# Substitutions in an antibody Fv directed at a DUF4160 protein

The target is a DUF4160 domain-containing protein from Cytophagales: MPTVLYVNGYRFFFWMNEHEPIHIHVEKGKCHARIVLVPDIVVSYNHGFKRNEMRTIMDIIICNYEKIIQSWHNAFNK

The starting Fv, with heavy (HC) and light (LC) chains each numbered sequentially, is: VH: QVQLVQSGAEVKKPGASVKVSCKASGYGVSFLGPHWVRQAPGQGLEWMGYISRNGSYIKYNEKFKGKATMTSDTSASTAYMELSSLRSDDTAVYYCARNMLESNSLAYWGQGTTVTVSS VL: DIVMTQSPSTLSASVGDRVTITCKASQSVGYSLAWYQQKPGKAPKLLISDADDLESGVPSRFSGSGSGTEFTLTISSLQPDDFATYFCQQYDYLPYTFGQGTKLEIK

In silico complex, binder last:
Amino acid sequence: MPTVLYVNGYRFFFWMNEHEPIHIHVEKGKCHARIVLVPDIVVSYNHGFKRNEMRTIMDIIICNYEKIIQSWHNAFNK
Amino acid sequence: QVQLVQSGAEVKKPGASVKVSCKASGYGVSFLGPHWVRQAPGQGLEWMGYISRNGSYIKYNEKFKGKATMTSDTSASTAYMELSSLRSDDTAVYYCARNMLESNSLAYWGQGTTVTVSS
Amino acid sequence: DIVMTQSPSTLSASVGDRVTITCKASQSVGYSLAWYQQKPGKAPKLLISDADDLESGVPSRFSGSGSGTEFTLTISSLQPDDFATYFCQQYDYLPYTFGQGTKLEIK
């Protein structure tokens, strides 16, 4: 599973994925979340992250959105 | 803050259709589309579905497939829900509601649109 | 669909009382549970997200707890403004589902 970003202890990575929609996983310690990226940014699930942590996660995703989307296409050949 | 303003109350006959609008304004509106929730008189709340901001991704509660059609006009920041083949048990208040990016709980609600179906 | 069962259906209490409303999910929803307050003729108001996270502007007498299948909403000292119907809602699995509601009557 390729790491896309590592910021402030948050590891953002893709899971092996053969279906839509485009999404990204984030983990820190024992916390884990999955966020759908297209067409809207939506929390698919959140196990353990508090609201302020989720806000930080979303800010990181928004700031890096185009790079994350490009990394997805590069990793999965579209 | 996000504000959701819905279209006014409607009275319809059985067999007709109705289209409810939900106009969004405020900070953060450009990222998310709304959820639709109904409340029949004296009853609880039912989640009807979600439509993305640009209208290209729609999830319906299976209970409302074929009854409800959700659309979006991104340039007007307005979502629509059309109810077809109205029956008396479609009488309800219909809300649009929106979550914040960090949680799928429904933080912002429209004022509700009352749809009354009577012969 | 995940069934959300609230208890009690109706609760009568006096100003100053501590009240507790419970919500049980038919399967685990993790922390993905919200509590709403609704007054007659008004849209629901979000009180608590993610089981225990109090929304900005909501009085601190409101609190939530629980995870998985059992959740509680507590009002530590009931005020006249708290007369309303309360709903829980899960948002872990589609379709999102609400409890049937608890009507809180003061007196």

All structures are computed rather than measured, so every effect on binding is a prediction.

(1) HC L32I with LC D53Y gives a binder predicted to be far better than the start, and this candidate becomes the reference. The tyrosine keeps the aspartate's contact with target R51 and adds a hydrogen bond to target R55, while HC M100 also meets target R51. HC position 32 only grazes the target either way, so the tyrosine is the likelier contributor, although neither substitution is isolated.

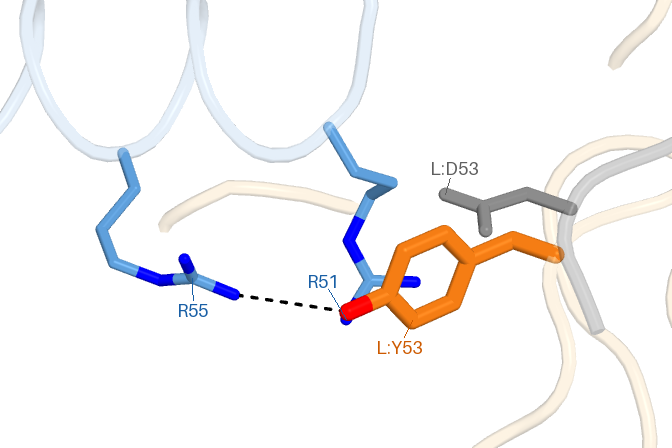
LC D53Y beside target R51 and R55, with the old side chain gray, the new one orange and target residues blue. In every panel, a dashed line is a polar contact in that particular model; the discussion ignores those that don't recur across predictions.

(2) After HC E102D and HC N104T, the binder is expected to bind far more loosely than the reference. The shorter aspartate keeps salt bridges to target R51 and R55 but loses contact with target M54. Threonine drops the asparagine's hydrogen bond to the target V43 backbone. Preserving charge alone appears insufficient.

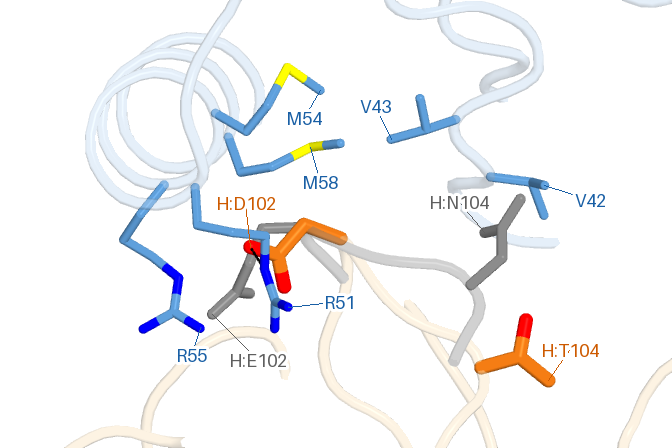
HC E102D and HC N104T with target V43, R51, M54 and R55.

(3) With HC L101I and HC S103D in place, the modelled binder plausibly binds worse. Isoleucine adds target M58 and I62 to the leucine's contact with target I41, and aspartate, like serine, touches target R51 without a salt bridge. Losses elsewhere may outweigh the added packing: HC F31 leaves target I62, HC M100 leaves target R51, and the HC G33 backbone no longer bonds to target D40.

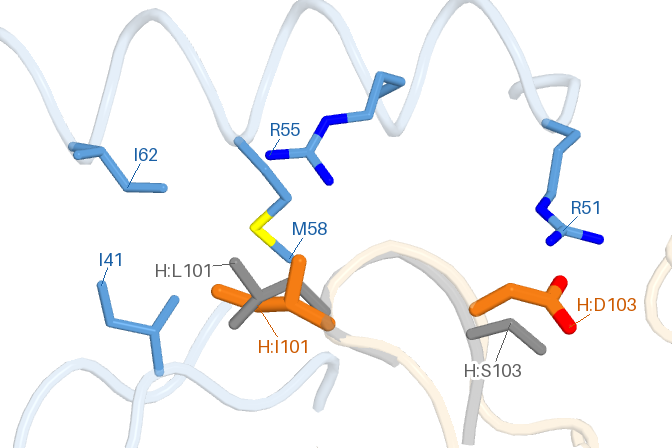
HC L101I and HC S103D with target I41, R51, M58 and I62.

(4) HC N54F and LC Y53R are predicted to leave the binder holding the target far less tightly. Phenylalanine rests on target P39 and D40, where asparagine made little contact, but the arginine brings positive charge close to target R51 and R55, which probably repel it. The pose shifts, and HC G33 and HC Y50 lose their hydrogen bonds to target D40.

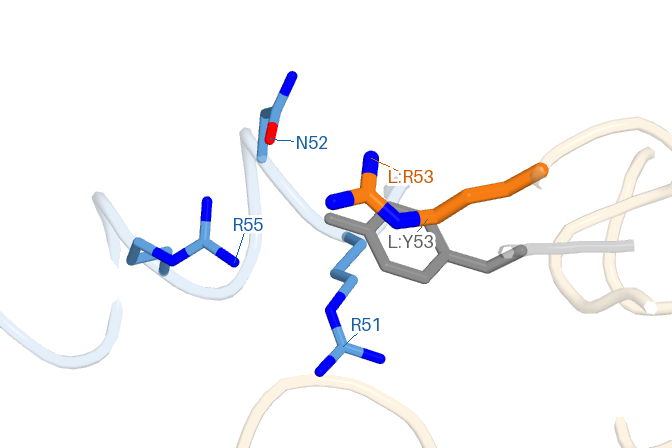
LC Y53R with target R51, N52 and R55.

(5) Taken as a pair, HC I32Y and HC R53H may well tighten predicted binding, and both pass into the reference. Tyrosine lies against target D40, which isoleucine only brushed. Histidine keeps the backbone bond to that aspartate and adds two hydrogen bonds, one to target D40 and one to the target P39 backbone, suggesting that its compact polar ring fits this loop. HC Y27 also gains target D59 and I62, and HC F31 bonds backbone to backbone with target I41.

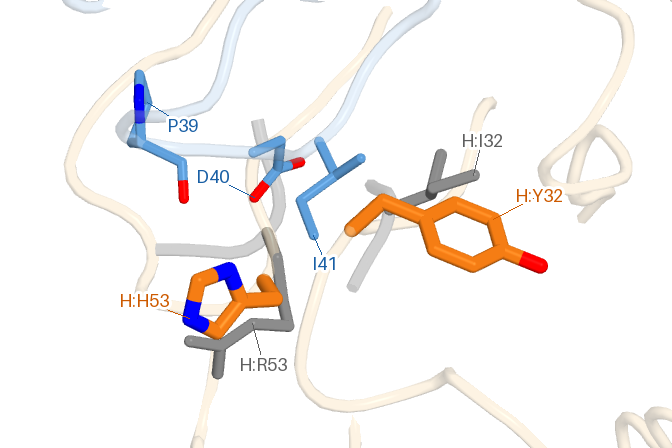
HC R53H and HC I32Y with target P39, D40 and I41.

(6) With HC L101P and LC Y53F, the computed association seems to deteriorate sharply. Proline still touches target M58 and I62, and phenylalanine still touches target R51, although HC M100 loses that arginine. The contacts hardly explain so large a decline; proline may strain the loop, or the tyrosine hydroxyl may matter.

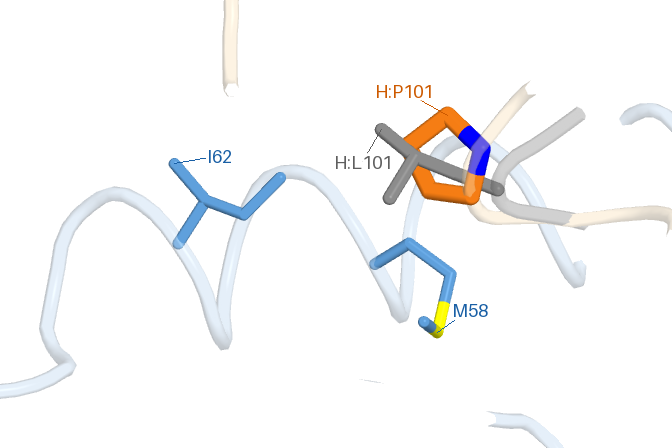
HC L101P with target M58 and I62.

(7) HC Y32L with HC H53R, restoring both starting residues, gives a binder predicted to be worse. Leucine merely skims target D40, and arginine retains only the backbone bond to it. The contacts that HC Y27 and HC F31 gained in candidate 5 also disappear, suggesting that this pair helps to seat its neighbours.

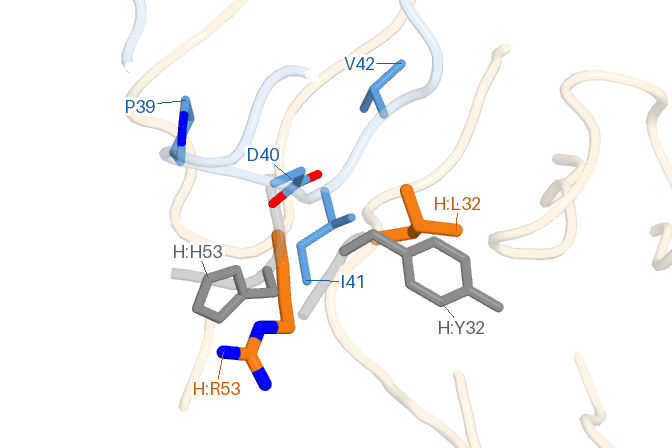
HC H53R and HC Y32L with target P39, D40, I41 and V42.

(8) After HC Y27N and LC Y53I, binding is expected to be much looser. HC Y27 lay against target R55 and I62 and hydrogen-bonded to target D59, whereas asparagine, presumably too short, makes no lasting contact. Isoleucine still meets target R51 but lacks the flat aromatic face that often suits arginine.

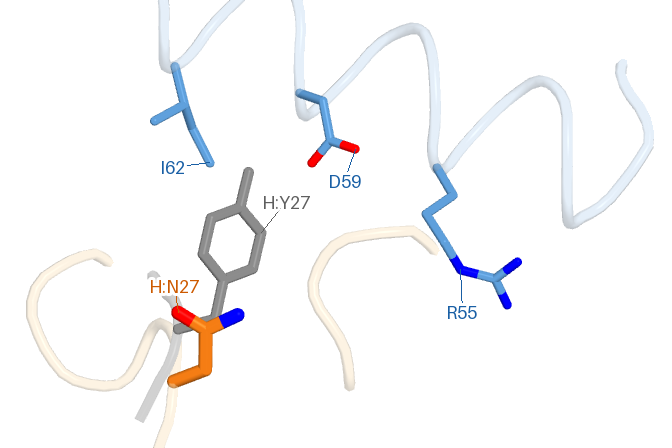
HC Y27N with target R55, D59 and I62.

(9) With HC Y57N and LC E55M in place, the modelled binder plausibly binds far worse. Asparagine preserves the tyrosine's contact with target P39, but uncharged methionine forfeits the salt bridge to target R51, a likely cost. HC Y27 also loses target D59 and I62, and HC F31 loses target Y65.

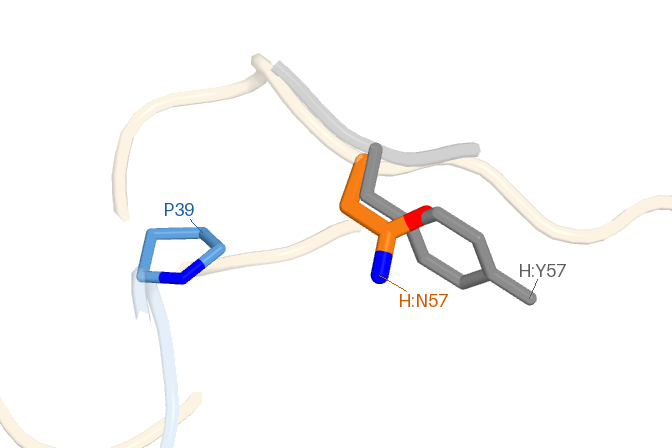
HC Y57N near target P39, with the old binder laid onto the new pose.

(10) HC Y32I and HC N99L are predicted to leave the binder holding the target more tightly, and this candidate becomes the reference. Isoleucine touches target D40 as tyrosine did, and neither residue at HC position 99 steadily contacts the target. HC Y27 gains a hydrogen bond to target R55 and HC L101 regains target I41, so the benefit may be indirect, through the arrangement of the loops.

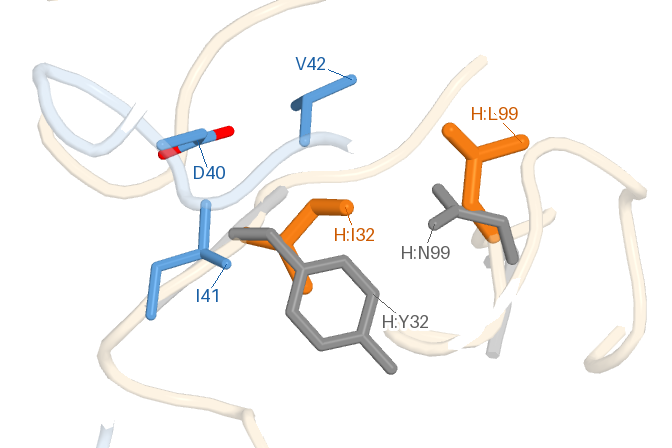
HC Y32I and HC N99L with target D40, I41 and V42.

(11) Taken together, HC Y27F and HC F31Y may well weaken predicted binding. Without its hydroxyl, HC F27 keeps target I62 but loses the hydrogen bonds to target R55 and D59. HC Y31 reproduces the phenylalanine's contacts with target I41, I62 and Y65, making the lost bonds the readier explanation.

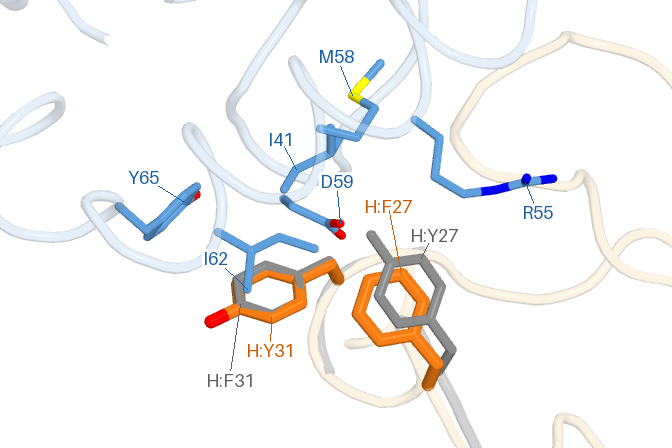
HC F31Y and HC Y27F with target I41, R55, D59, I62 and Y65.

(12) With HC F31R and HC H53N, the computed association seems to deteriorate greatly. Arginine keeps target I41 and Y65 but loses target I62, placing a charge on a largely hydrophobic patch. Asparagine retains only the backbone bond to target D40, out of the histidine's three hydrogen bonds. Either change could be responsible.

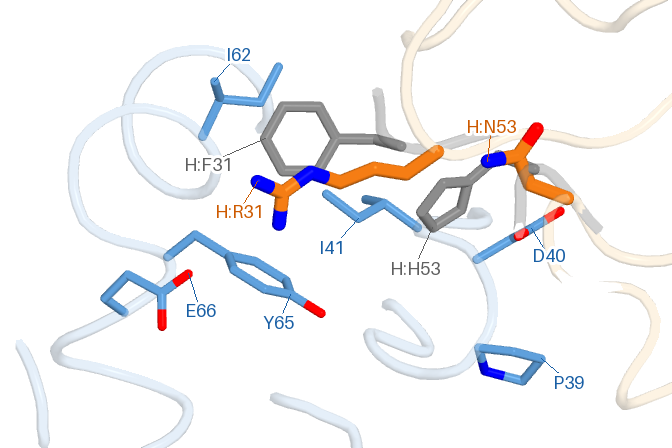
HC F31R and HC H53N with target P39, D40, I41, I62 and Y65.

(13) HC E102D with LC Y53D gives a binder predicted to be far worse. Both aspartates form salt bridges with target R51, but target R55 loses its bridge to HC E102 and its contacts with HC Y27. More charge around one arginine apparently cannot compensate for loosening the other.

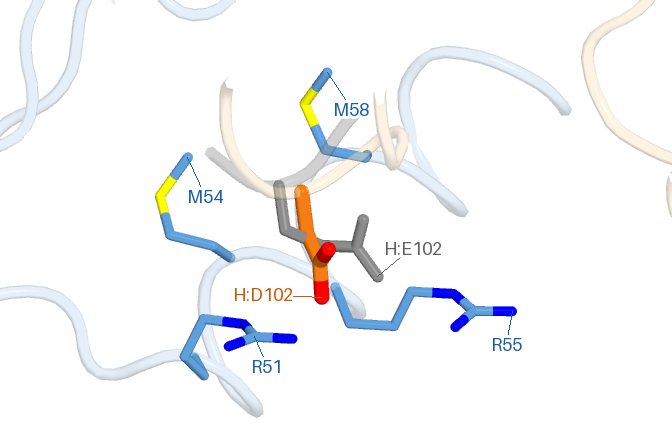
HC E102D with target R51, M54, R55 and M58.

(14) After HC I32K and HC M100D, the binder is expected to bind far more loosely. Lysine exchanges packing against target D40 for a hydrogen bond to the target I41 backbone, and aspartate exchanges packing against target R51 for a salt bridge. These bonds may not repay the cost of stripping water from two charges. HC Y27 also loses target R55, and HC L101 loses target I41.

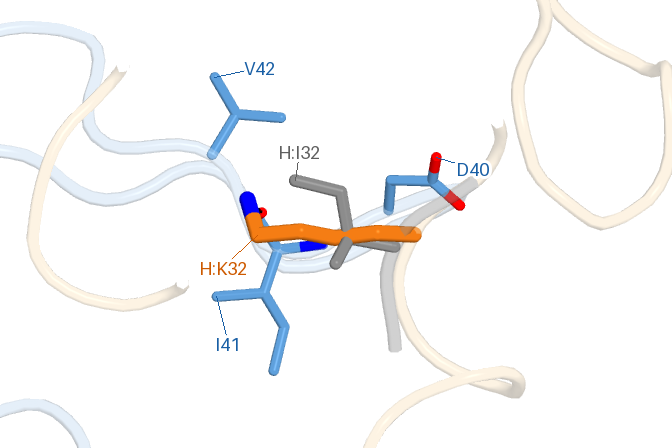
HC I32K with target D40, I41 and V42.

(15) With HC G33Y and LC E55Y in place, modelled binding is far worse. In the reference, the glycine backbone bonds to target D40 and the glutamate pairs with target R51. The candidate cannot be placed reliably on the target, so crowding and lost charge pairing remain conjectures.

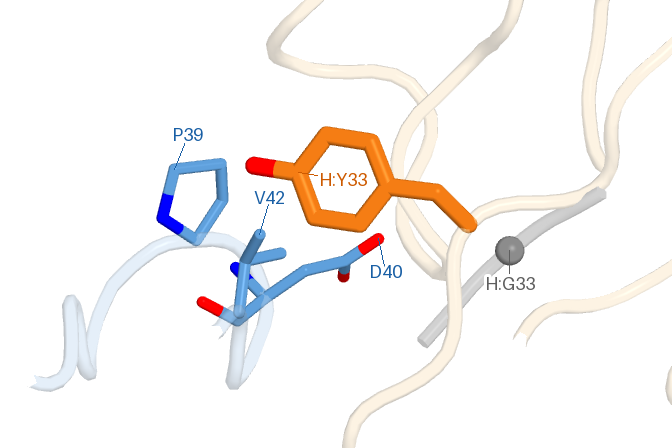
HC G33Y laid onto the earlier design's pose, with target P39, D40 and V42.

(16) HC Y50W and HC N54Y are predicted to leave the binder holding the target far less tightly. Tryptophan removes the hydroxyl available to bond with target D40, and tyrosine adds bulk where asparagine just brushed target P39. The modelled arrangement is too uncertain to show which matters.

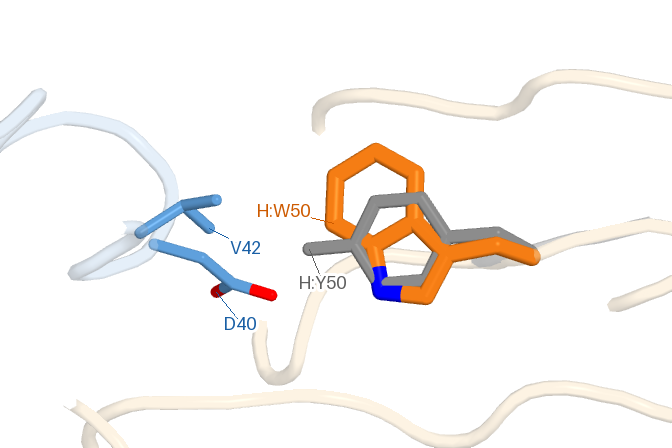
HC Y50W laid onto the earlier design's pose, with target D40 and V42.

The best design is candidate 10, which carries HC L32I, HC R53H, HC N99L and LC D53Y. It is predicted to bind far better than the start, with moderate confidence in its interface. Its sequence is: VH: QVQLVQSGAEVKKPGASVKVSCKASGYGVSFIGPHWVRQAPGQGLEWMGYISHNGSYIKYNEKFKGKATMTSDTSASTAYMELSSLRSDDTAVYYCARLMLESNSLAYWGQGTTVTVSS VL: DIVMTQSPSTLSASVGDRVTITCKASQSVGYSLAWYQQKPGKAPKLLISDADYLESGVPSRFSGSGSGTEFTLTISSLQPDDFATYFCQQYDYLPYTFGQGTKLEIK

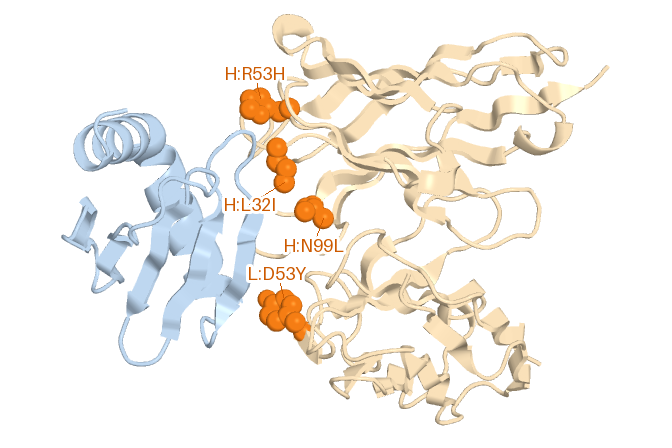
The final complex, with the target pale blue, the binder pale orange and side chains that differ from the start as orange spheres.

The predictions favor a binder that engages three parts of this target, although paired substitutions make each single-residue preference an inference. The target segment from P39 to V43 calls for hydrogen bonds, supplied by histidine at HC 53, tyrosine at HC 50, asparagine at HC 104 and the backbones of HC F31 and HC G33. Isoleucine at HC 32 serves well here when accompanied by leucine at HC 99.

The hydrophobic patch of target I41, M58, I62 and Y65 favors phenylalanine at HC 31 and leucine at HC 101. At its edge, tyrosine at HC 27 offers both a ring for packing and a hydroxyl for target R55 and D59.

Target R51 and R55 favor a mixture of charge and packing: salt bridges from HC E102, LC D50 and LC E55, beside uncharged HC M100 and LC Y53. The predictions discourage adding positive charge here, replacing those packing residues with aspartate, or shortening HC E102. Elsewhere, they argue against charge at HC 31 or 32, proline at HC 101, and larger aromatic residues at HC 33, 50 or 54.